Side-chain changes in a nanobody against a sigma-70 region 4 protein

The target was an RNA polymerase sigma-70 region 4 domain-containing protein from Actinomycetes.

Target sequence: MKEYTVTATRVHGLWELDVPGVGVTQSTTAGGAEEMVRDYLDCLGVAEADTAPIAIVWHIAPEIDARIIEAREDAAKAAELQAQASRINRETVVLLKERGMTGRDIAAVLGISEQRVSQLSKAA

Starting nanobody, numbered sequentially: QVQLQESGGGLVQAGGSLRLSCAASGRTDSIKSMGWFRKAPGKEREFVAAISYILDRIYYADSVKGRFAFSRDNAKNTVYLQMNSLKPEDTAVYYCVALRGNALVPRTPKLYAYWGQGTQVTVSS

Modelled complex:
Amino acid sequence: MKEYTVTATRVHGLWELDVPGVGVTQSTTAGGAEEMVRDYLDCLGVAEADTAPIAIVWHIAPEIDARIIEAREDAAKAAELQAQASRINRETVVLLKERGMTGRDIAAVLGISEQRVSQLSKAA
Amino acid sequence: QVQLQESGGGLVQAGGSLRLSCAASGRTDSIKSMGWFRKAPGKEREFVAAISYILDRIYYADSVKGRFAFSRDNAKNTVYLQMNSLKPEDTAVYYCVALRGNALVPRTPKLYAYWGQGTQVTVSS
Repeated sequence: MKEYTVTATRVHGLWELDVPGVGVTQSTTAGGAEEMVRDYLDCLGVAEADTAPIAIVWHIAPEIDARIIEAREDAAKAAELQAQASRINRETVVLLKERGMTGRDIAAVLGISEQRVSQLSKAA
Repeated sequence: QVQLQESGGGLVQAGGSLRLSCAASGRTDSIKSMGWFRKAPGKEREFVAAISYILDRIYYADSVKGRFAFSRDNAKNTVYLQMNSLKPEDTAVYYCVALRGNALVPRTPKLYAYWGQGTQVTVSS
């Protein structure tokens, strides 16, 4: 199973797509880049062209690239922390129900909606 | 419908230089990239260098970066490969190639539609 890390560079209003070990293609839009890489791999007869993991690394300018990376990393950390809080809340709902607490009181204690308490009880 | 004619090969001592030329004729208006591959005895055809006319960028194999310089003369539909600091491992038949499609610079021979007859480069040590 081969993974492709494609370097996308903005060149003359287009995106240069450098596919390691395979070659260079292009896309007129950033959004179309993955499809262009898959089509390129397919045209070259690469096995698993339609299923291989493709990661695109964007290069615009060093200071802009750094800002994009920072924001993406922060968003990923926030998503991880949110998932962790949801796991903790789910476990806590179970523990409070075992103590005989109502969903209404659980929602108030945890600072979440009664609907959310109900969702967490069913997912547990 | 596109014909490619290489010239400039020959015998040279290690450390020497050669300049390869490739003239394109026929229906050249649709060519999207041109470049060079080489074939040494007992080896597969190897990508050397190419230009994408769409991106206006030149690409080199790692083994030749800093030693070979690709250039073009659009008025004559001709590309050149200046080969400096030649090594015995550069010995090969060098082929001019051209491609018409959106597959701009493949590193393998499959998508190049047009091939020259080849010119021999021999580097003695």

Nothing here was measured; every structure and every effect on binding is a prediction.

The first mutant carried L55I in CDR2, where the binder's leucine lay against target strand residues V11, L14 and E16. It was predicted to bind far less avidly than the template, at this point the starting nanobody. No reliable binding mode emerged. Isoleucine is as hydrophobic as leucine but branches closer to the backbone, so this site may be sensitive to shape.

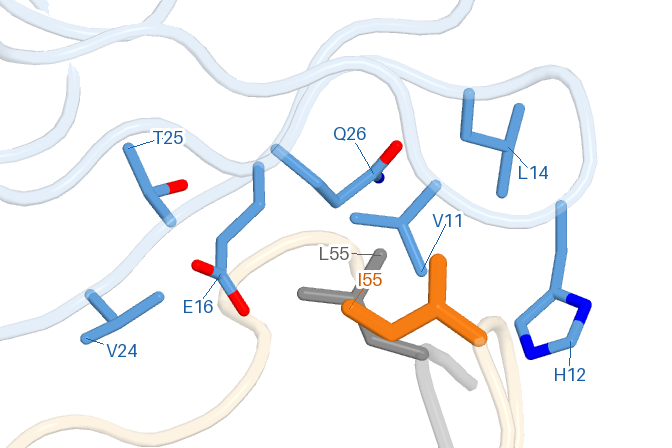
L55I near target V11, L14 and E16, with the old side chain gray, the new one orange and target residues blue. The close-ups each come from a single predicted structure, whose polar contacts are dashed; some don't hold up in repeat predictions, and the text doesn't count them.

A103N changed a CDR3 alanine that touched Y40 on the target's helix. The model left affinity about where it was, and the template was kept. The asparagine rested against target Q26 instead, perhaps trading one modest contact for another.

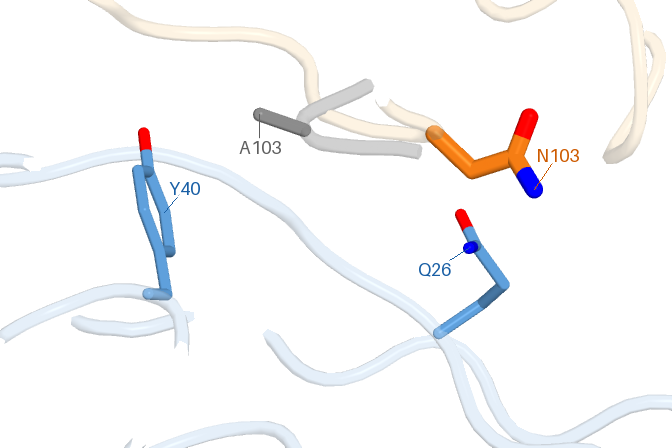
A103N with target Q26 and Y40.

L55D put a negative charge in place of the leucine that met target V11, L14 and E16. Predicted affinity was greatly diminished, and the mutant could not be placed with confidence. Aspartate probably suits neither the two hydrophobic residues nor the like charge of E16.

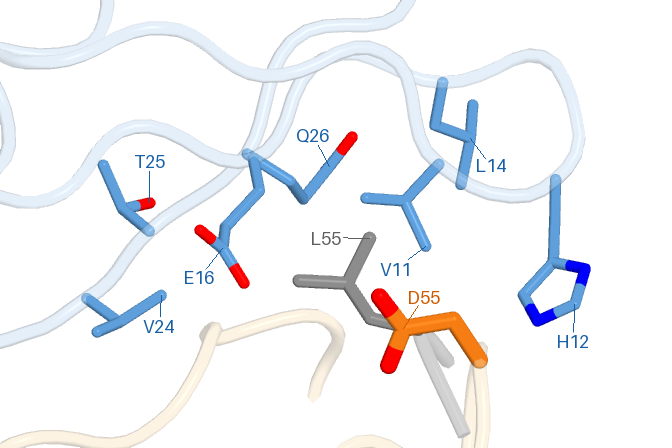
L55D, laid onto the template's pose, near target V11, L14 and E16.

V105F enlarged a CDR3 valine that made a backbone-to-backbone hydrogen bond with target V24 and another backbone hydrogen bond to target Y40. In silico, the change lowered affinity and left the binding mode uncertain. Phenylalanine has the same backbone groups, so its ring may have kept them from approaching the target strand.

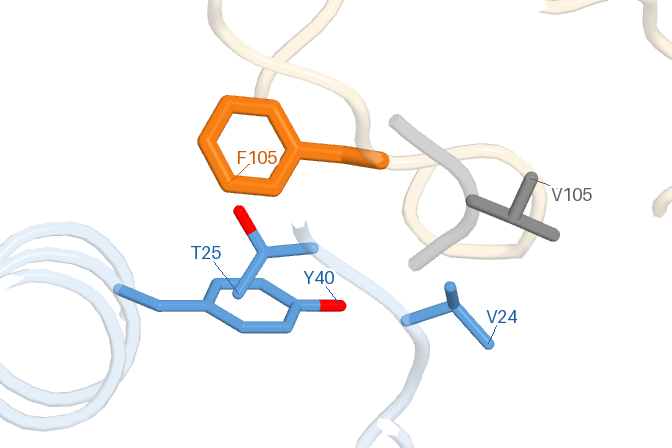
V105F with target V24, T25 and Y40.

L104F altered the neighboring leucine, which also paired its backbone with target V24 and leaned on target T25 and Q26. This mutant was expected to bind much less avidly than the template. Again the model found no convincing complex, suggesting little room for an aromatic ring along this strand.

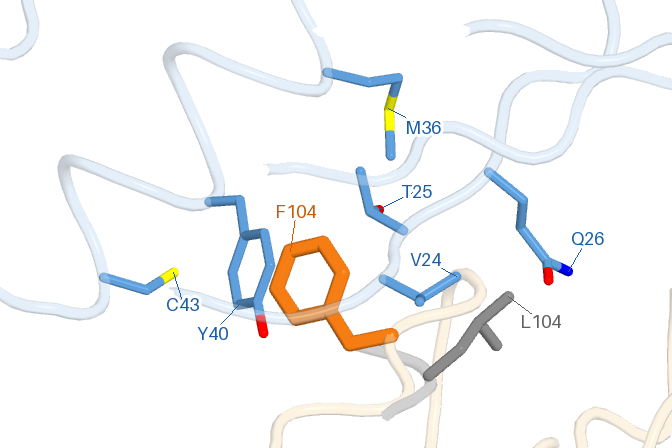
L104F beside target V24, T25 and Q26.

L55W + K110H replaced both the leucine over target V11, L14 and E16 and a CDR3 lysine touching target L44. Together they sharply lowered computed affinity, with no dependable placement on the target. Tryptophan may have been too bulky, which would fit the earlier sensitivity of position 55, but the histidine's share could not be separated.

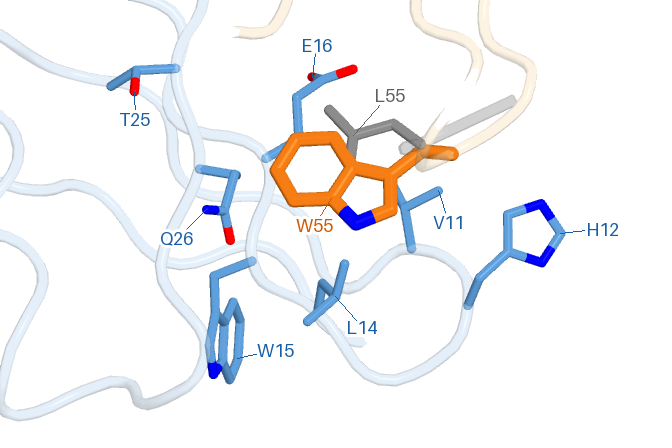
L55W, laid onto the template's pose, near target V11, L14 and E16.

N102D + L111G changed two CDR3 residues. The asparagine had a backbone hydrogen bond to target T25, and the leucine sat against C43 and L44 on the target's helix. Predicted affinity improved, and this mutant became the template. D102 only grazed T25, and G111 only grazed L44. Elsewhere, the binder's P106 gained contact with target L44, and its R107 formed a salt bridge with target D18. The loop may have settled differently once a large side chain was gone, although neither change was tested alone.

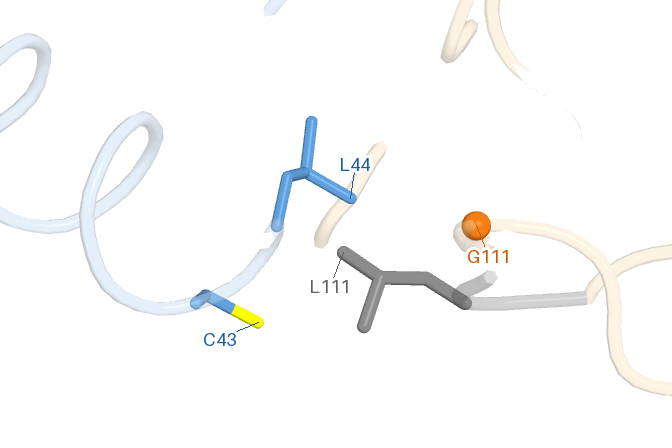
L111G with target C43 and L44.

Y59V + R107H involved two well-connected binder residues. Y59, in CDR2, hydrogen-bonded to target E16 and lay against E16 and V24. R107, in CDR3, had its salt bridge with target D18, paired its backbone with target V22, and touched V22 and G23. In silico, the pair caused a large loss of affinity, and no trustworthy complex remained. Valine lacks tyrosine's reach and hydroxyl, while histidine is shorter than arginine and mostly uncharged, so either could have been responsible.

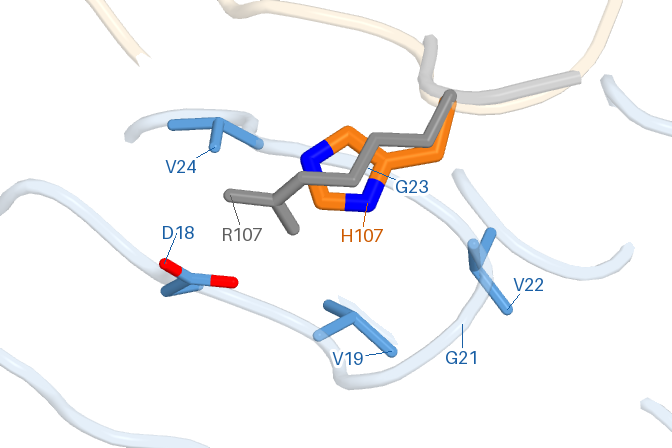
R107H, laid onto the template's pose, near target D18, V22 and G23.

L55H + A103L swapped the leucine facing target V11, L14 and E16, along with the alanine touching target Y40. The mutant was predicted to bind far less avidly than the template, and its position on the target was unresolved. A polar ring at 55 was a plausible cause, since every replacement there had accompanied a loss. The effect of leucine at 103 could not be read from this pair.

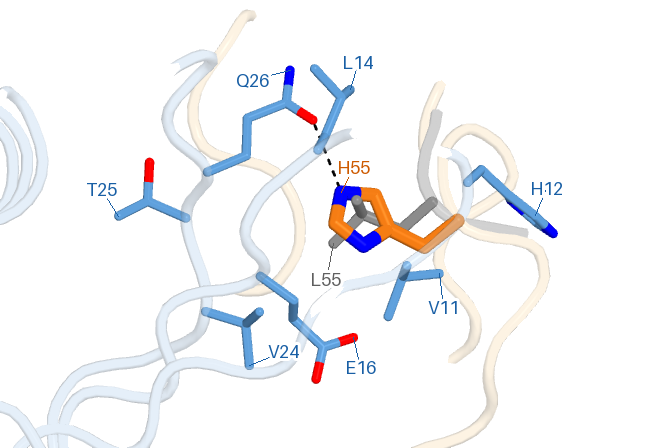
L55H near target V11, L14 and E16.

D102N + L104G restored asparagine where aspartate had only brushed target T25, and removed the leucine side chain lying on target T25 and Q26. These changes raised modelled affinity and were carried into a new template, which also kept G111. N102 now made a backbone hydrogen bond to target Q26, while G104 only skimmed V24, T25 and Q26. The binder's I54 and L55 both gained contact with Q26, although its A103 stopped packing against target Y40 and its R107 lost the salt bridge. Removing bulk at 104 may have let CDR2 close in on Q26, but the gain belonged to the pair.

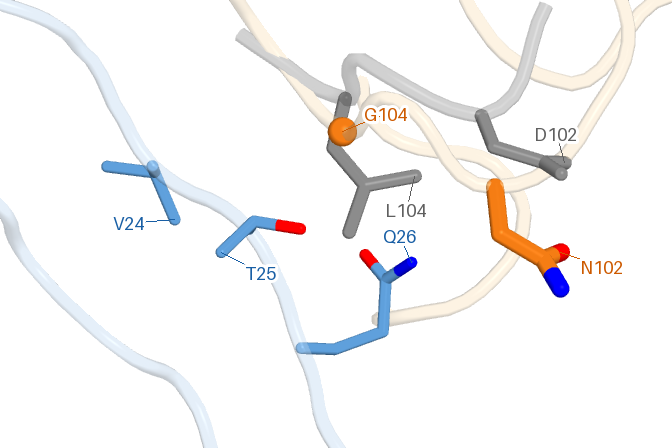
L104G + D102N with target V24, T25 and Q26.

R57L replaced a CDR2 arginine that touched target V11 and formed a salt bridge with target E16. Predicted affinity was essentially retained, and the template stayed unchanged. Leucine kept the V11 contact without the salt bridge. That charge pair therefore seemed dispensable, perhaps because exposed charges are already well satisfied by water.

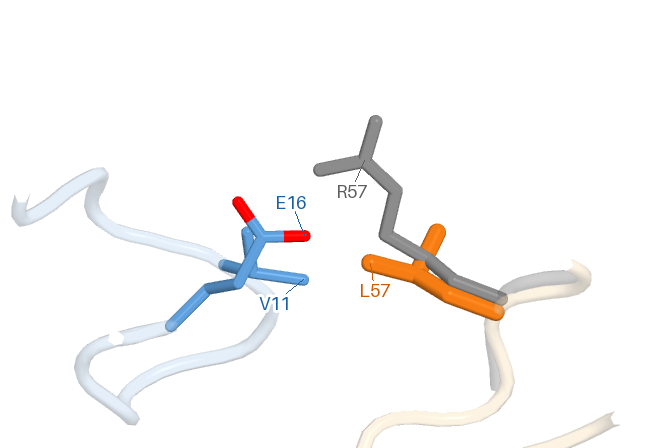
R57L with target V11 and E16.

N102Y + G104L changed the asparagine bonded to target Q26 and the glycine skimming target V24, T25 and Q26. In silico, this lowered affinity. Y102 found no stable partner, and L104 rested on T25. The binder's I54 and L55 both lost Q26, while its R107 regained the salt bridge with target D18 but no longer packed against V22. This fitted the idea that bulk at 104 keeps CDR2 from Q26, though the tyrosine may also have contributed.

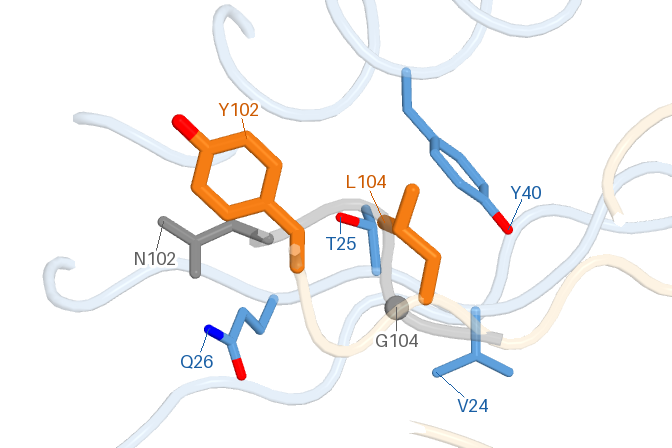
G104L + N102Y with target V24, T25, Q26 and Y40.

A103L was next made alone, at an alanine that in this template had a backbone hydrogen bond to target Y40. The mutant was expected to bind more avidly, and it became the template. Leucine kept the hydrogen bond and added side-chain contact with target Y40 and C43, probably covering hydrophobic helix surface beyond alanine's reach. This pointed to histidine as the likelier problem in L55H + A103L, although that mutant had a different template.

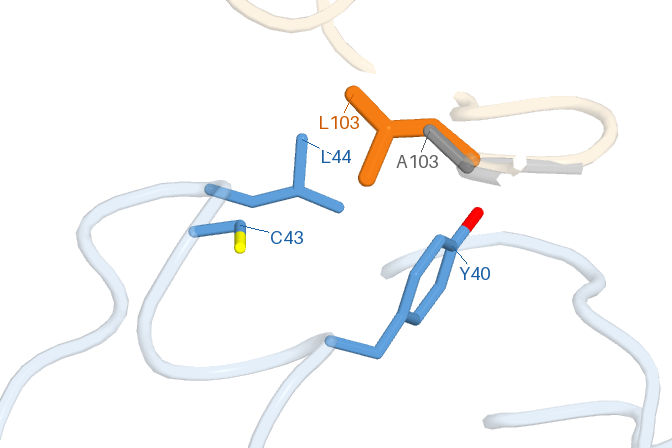
A103L with target Y40, C43 and L44.

S52R + L103D changed a CDR2 serine that only just reached target Q26, and the leucine covering target Y40 and C43. The pair greatly lowered predicted affinity. R52 lay against Q26 and hydrogen-bonded to it, but the binder's I54 and L55 lost their contacts there. D103 kept the backbone hydrogen bond to Y40 without the hydrophobic packing, and the salt bridge from binder R107 to target D18 returned. The new polar contacts apparently could not repay the lost packing, though the cost could not be divided between the changes.

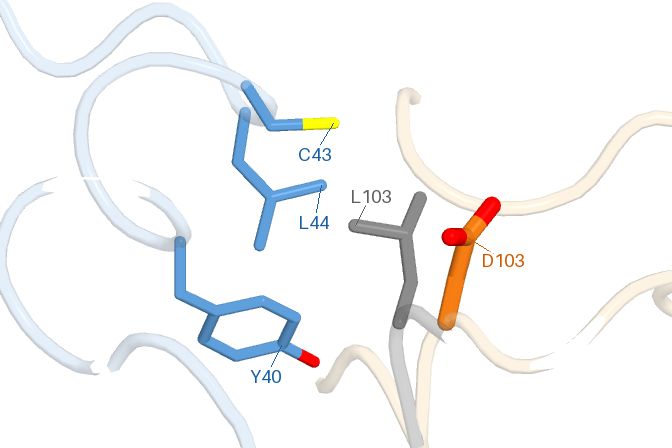
L103D with target Y40, C43 and L44.

I54R + L55V replaced the CDR2 isoleucine touching target Q26 and the leucine spanning target V11, L14, E16 and Q26. Computed affinity fell far below the template's. R54 lay against L14, while V55 retained only Q26. The binder's N102 lost its hydrogen bond to Q26, and R107 again paired with target D18. Valine was probably too short to span the strand surface, and the arginine may have added to the disruption.

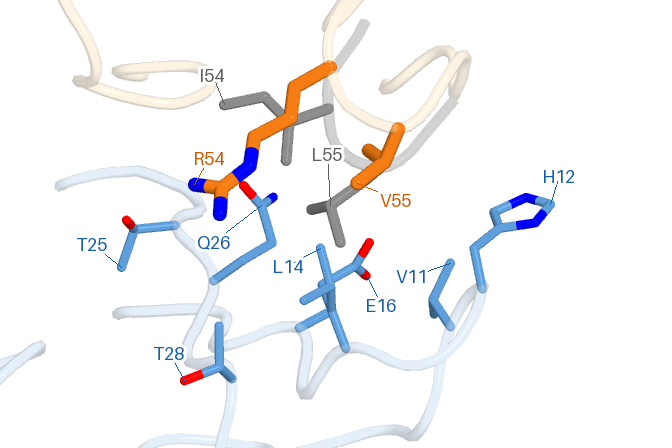
L55V + I54R near target V11, L14, E16 and Q26.

The best design overall was the A103L mutant, which differed from the start by A103L + L104G + L111G. It was predicted to bind far better than the starting nanobody, with a confidently modelled interface.

Final sequence: QVQLQESGGGLVQAGGSLRLSCAASGRTDSIKSMGWFRKAPGKEREFVAAISYILDRIYYADSVKGRFAFSRDNAKNTVYLQMNSLKPEDTAVYYCVALRGNLGVPRTPKGYAYWGQGTQVTVSS

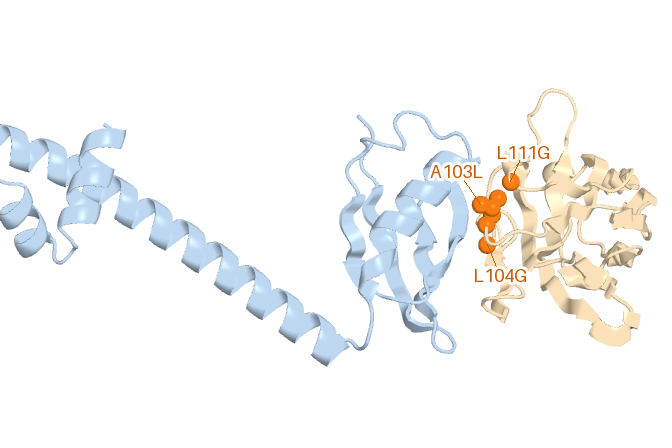
The final complex, with the target pale blue, the binder pale orange and the side chains that differ from the start as orange spheres.

On the target's strands, the predictions favored leucine at binder position 55, covering V11, L14, E16 and Q26. Every mutant that replaced it fared much worse, including the isoleucine mutant. They also favored keeping the binder's I54 and N102 at target Q26, Y59 at target E16 and V24, and the backbone pairing of V105 and R107 with target V24 and V22. The evidence for I54, N102, Y59 and R107 came from double changes. On the target's helix, they favored a hydrophobic leucine at 103 against Y40 and C43, with the binder's P106 and K110 beside L44. Glycines at 104 and 111 each arrived in an improved pair, perhaps by making room for other contacts.

The predictions argued against aromatic rings at binder positions 104 and 105, aspartate at 55, and probably aspartate at 103. Salt bridges were a poor guide, since the one from binder R57 could be lost with little predicted effect and the one from R107 appeared in both better and worse mutants. Overall, the models favored well-fitted hydrophobic side chains and a CDR3 backbone lying close along the target's strand.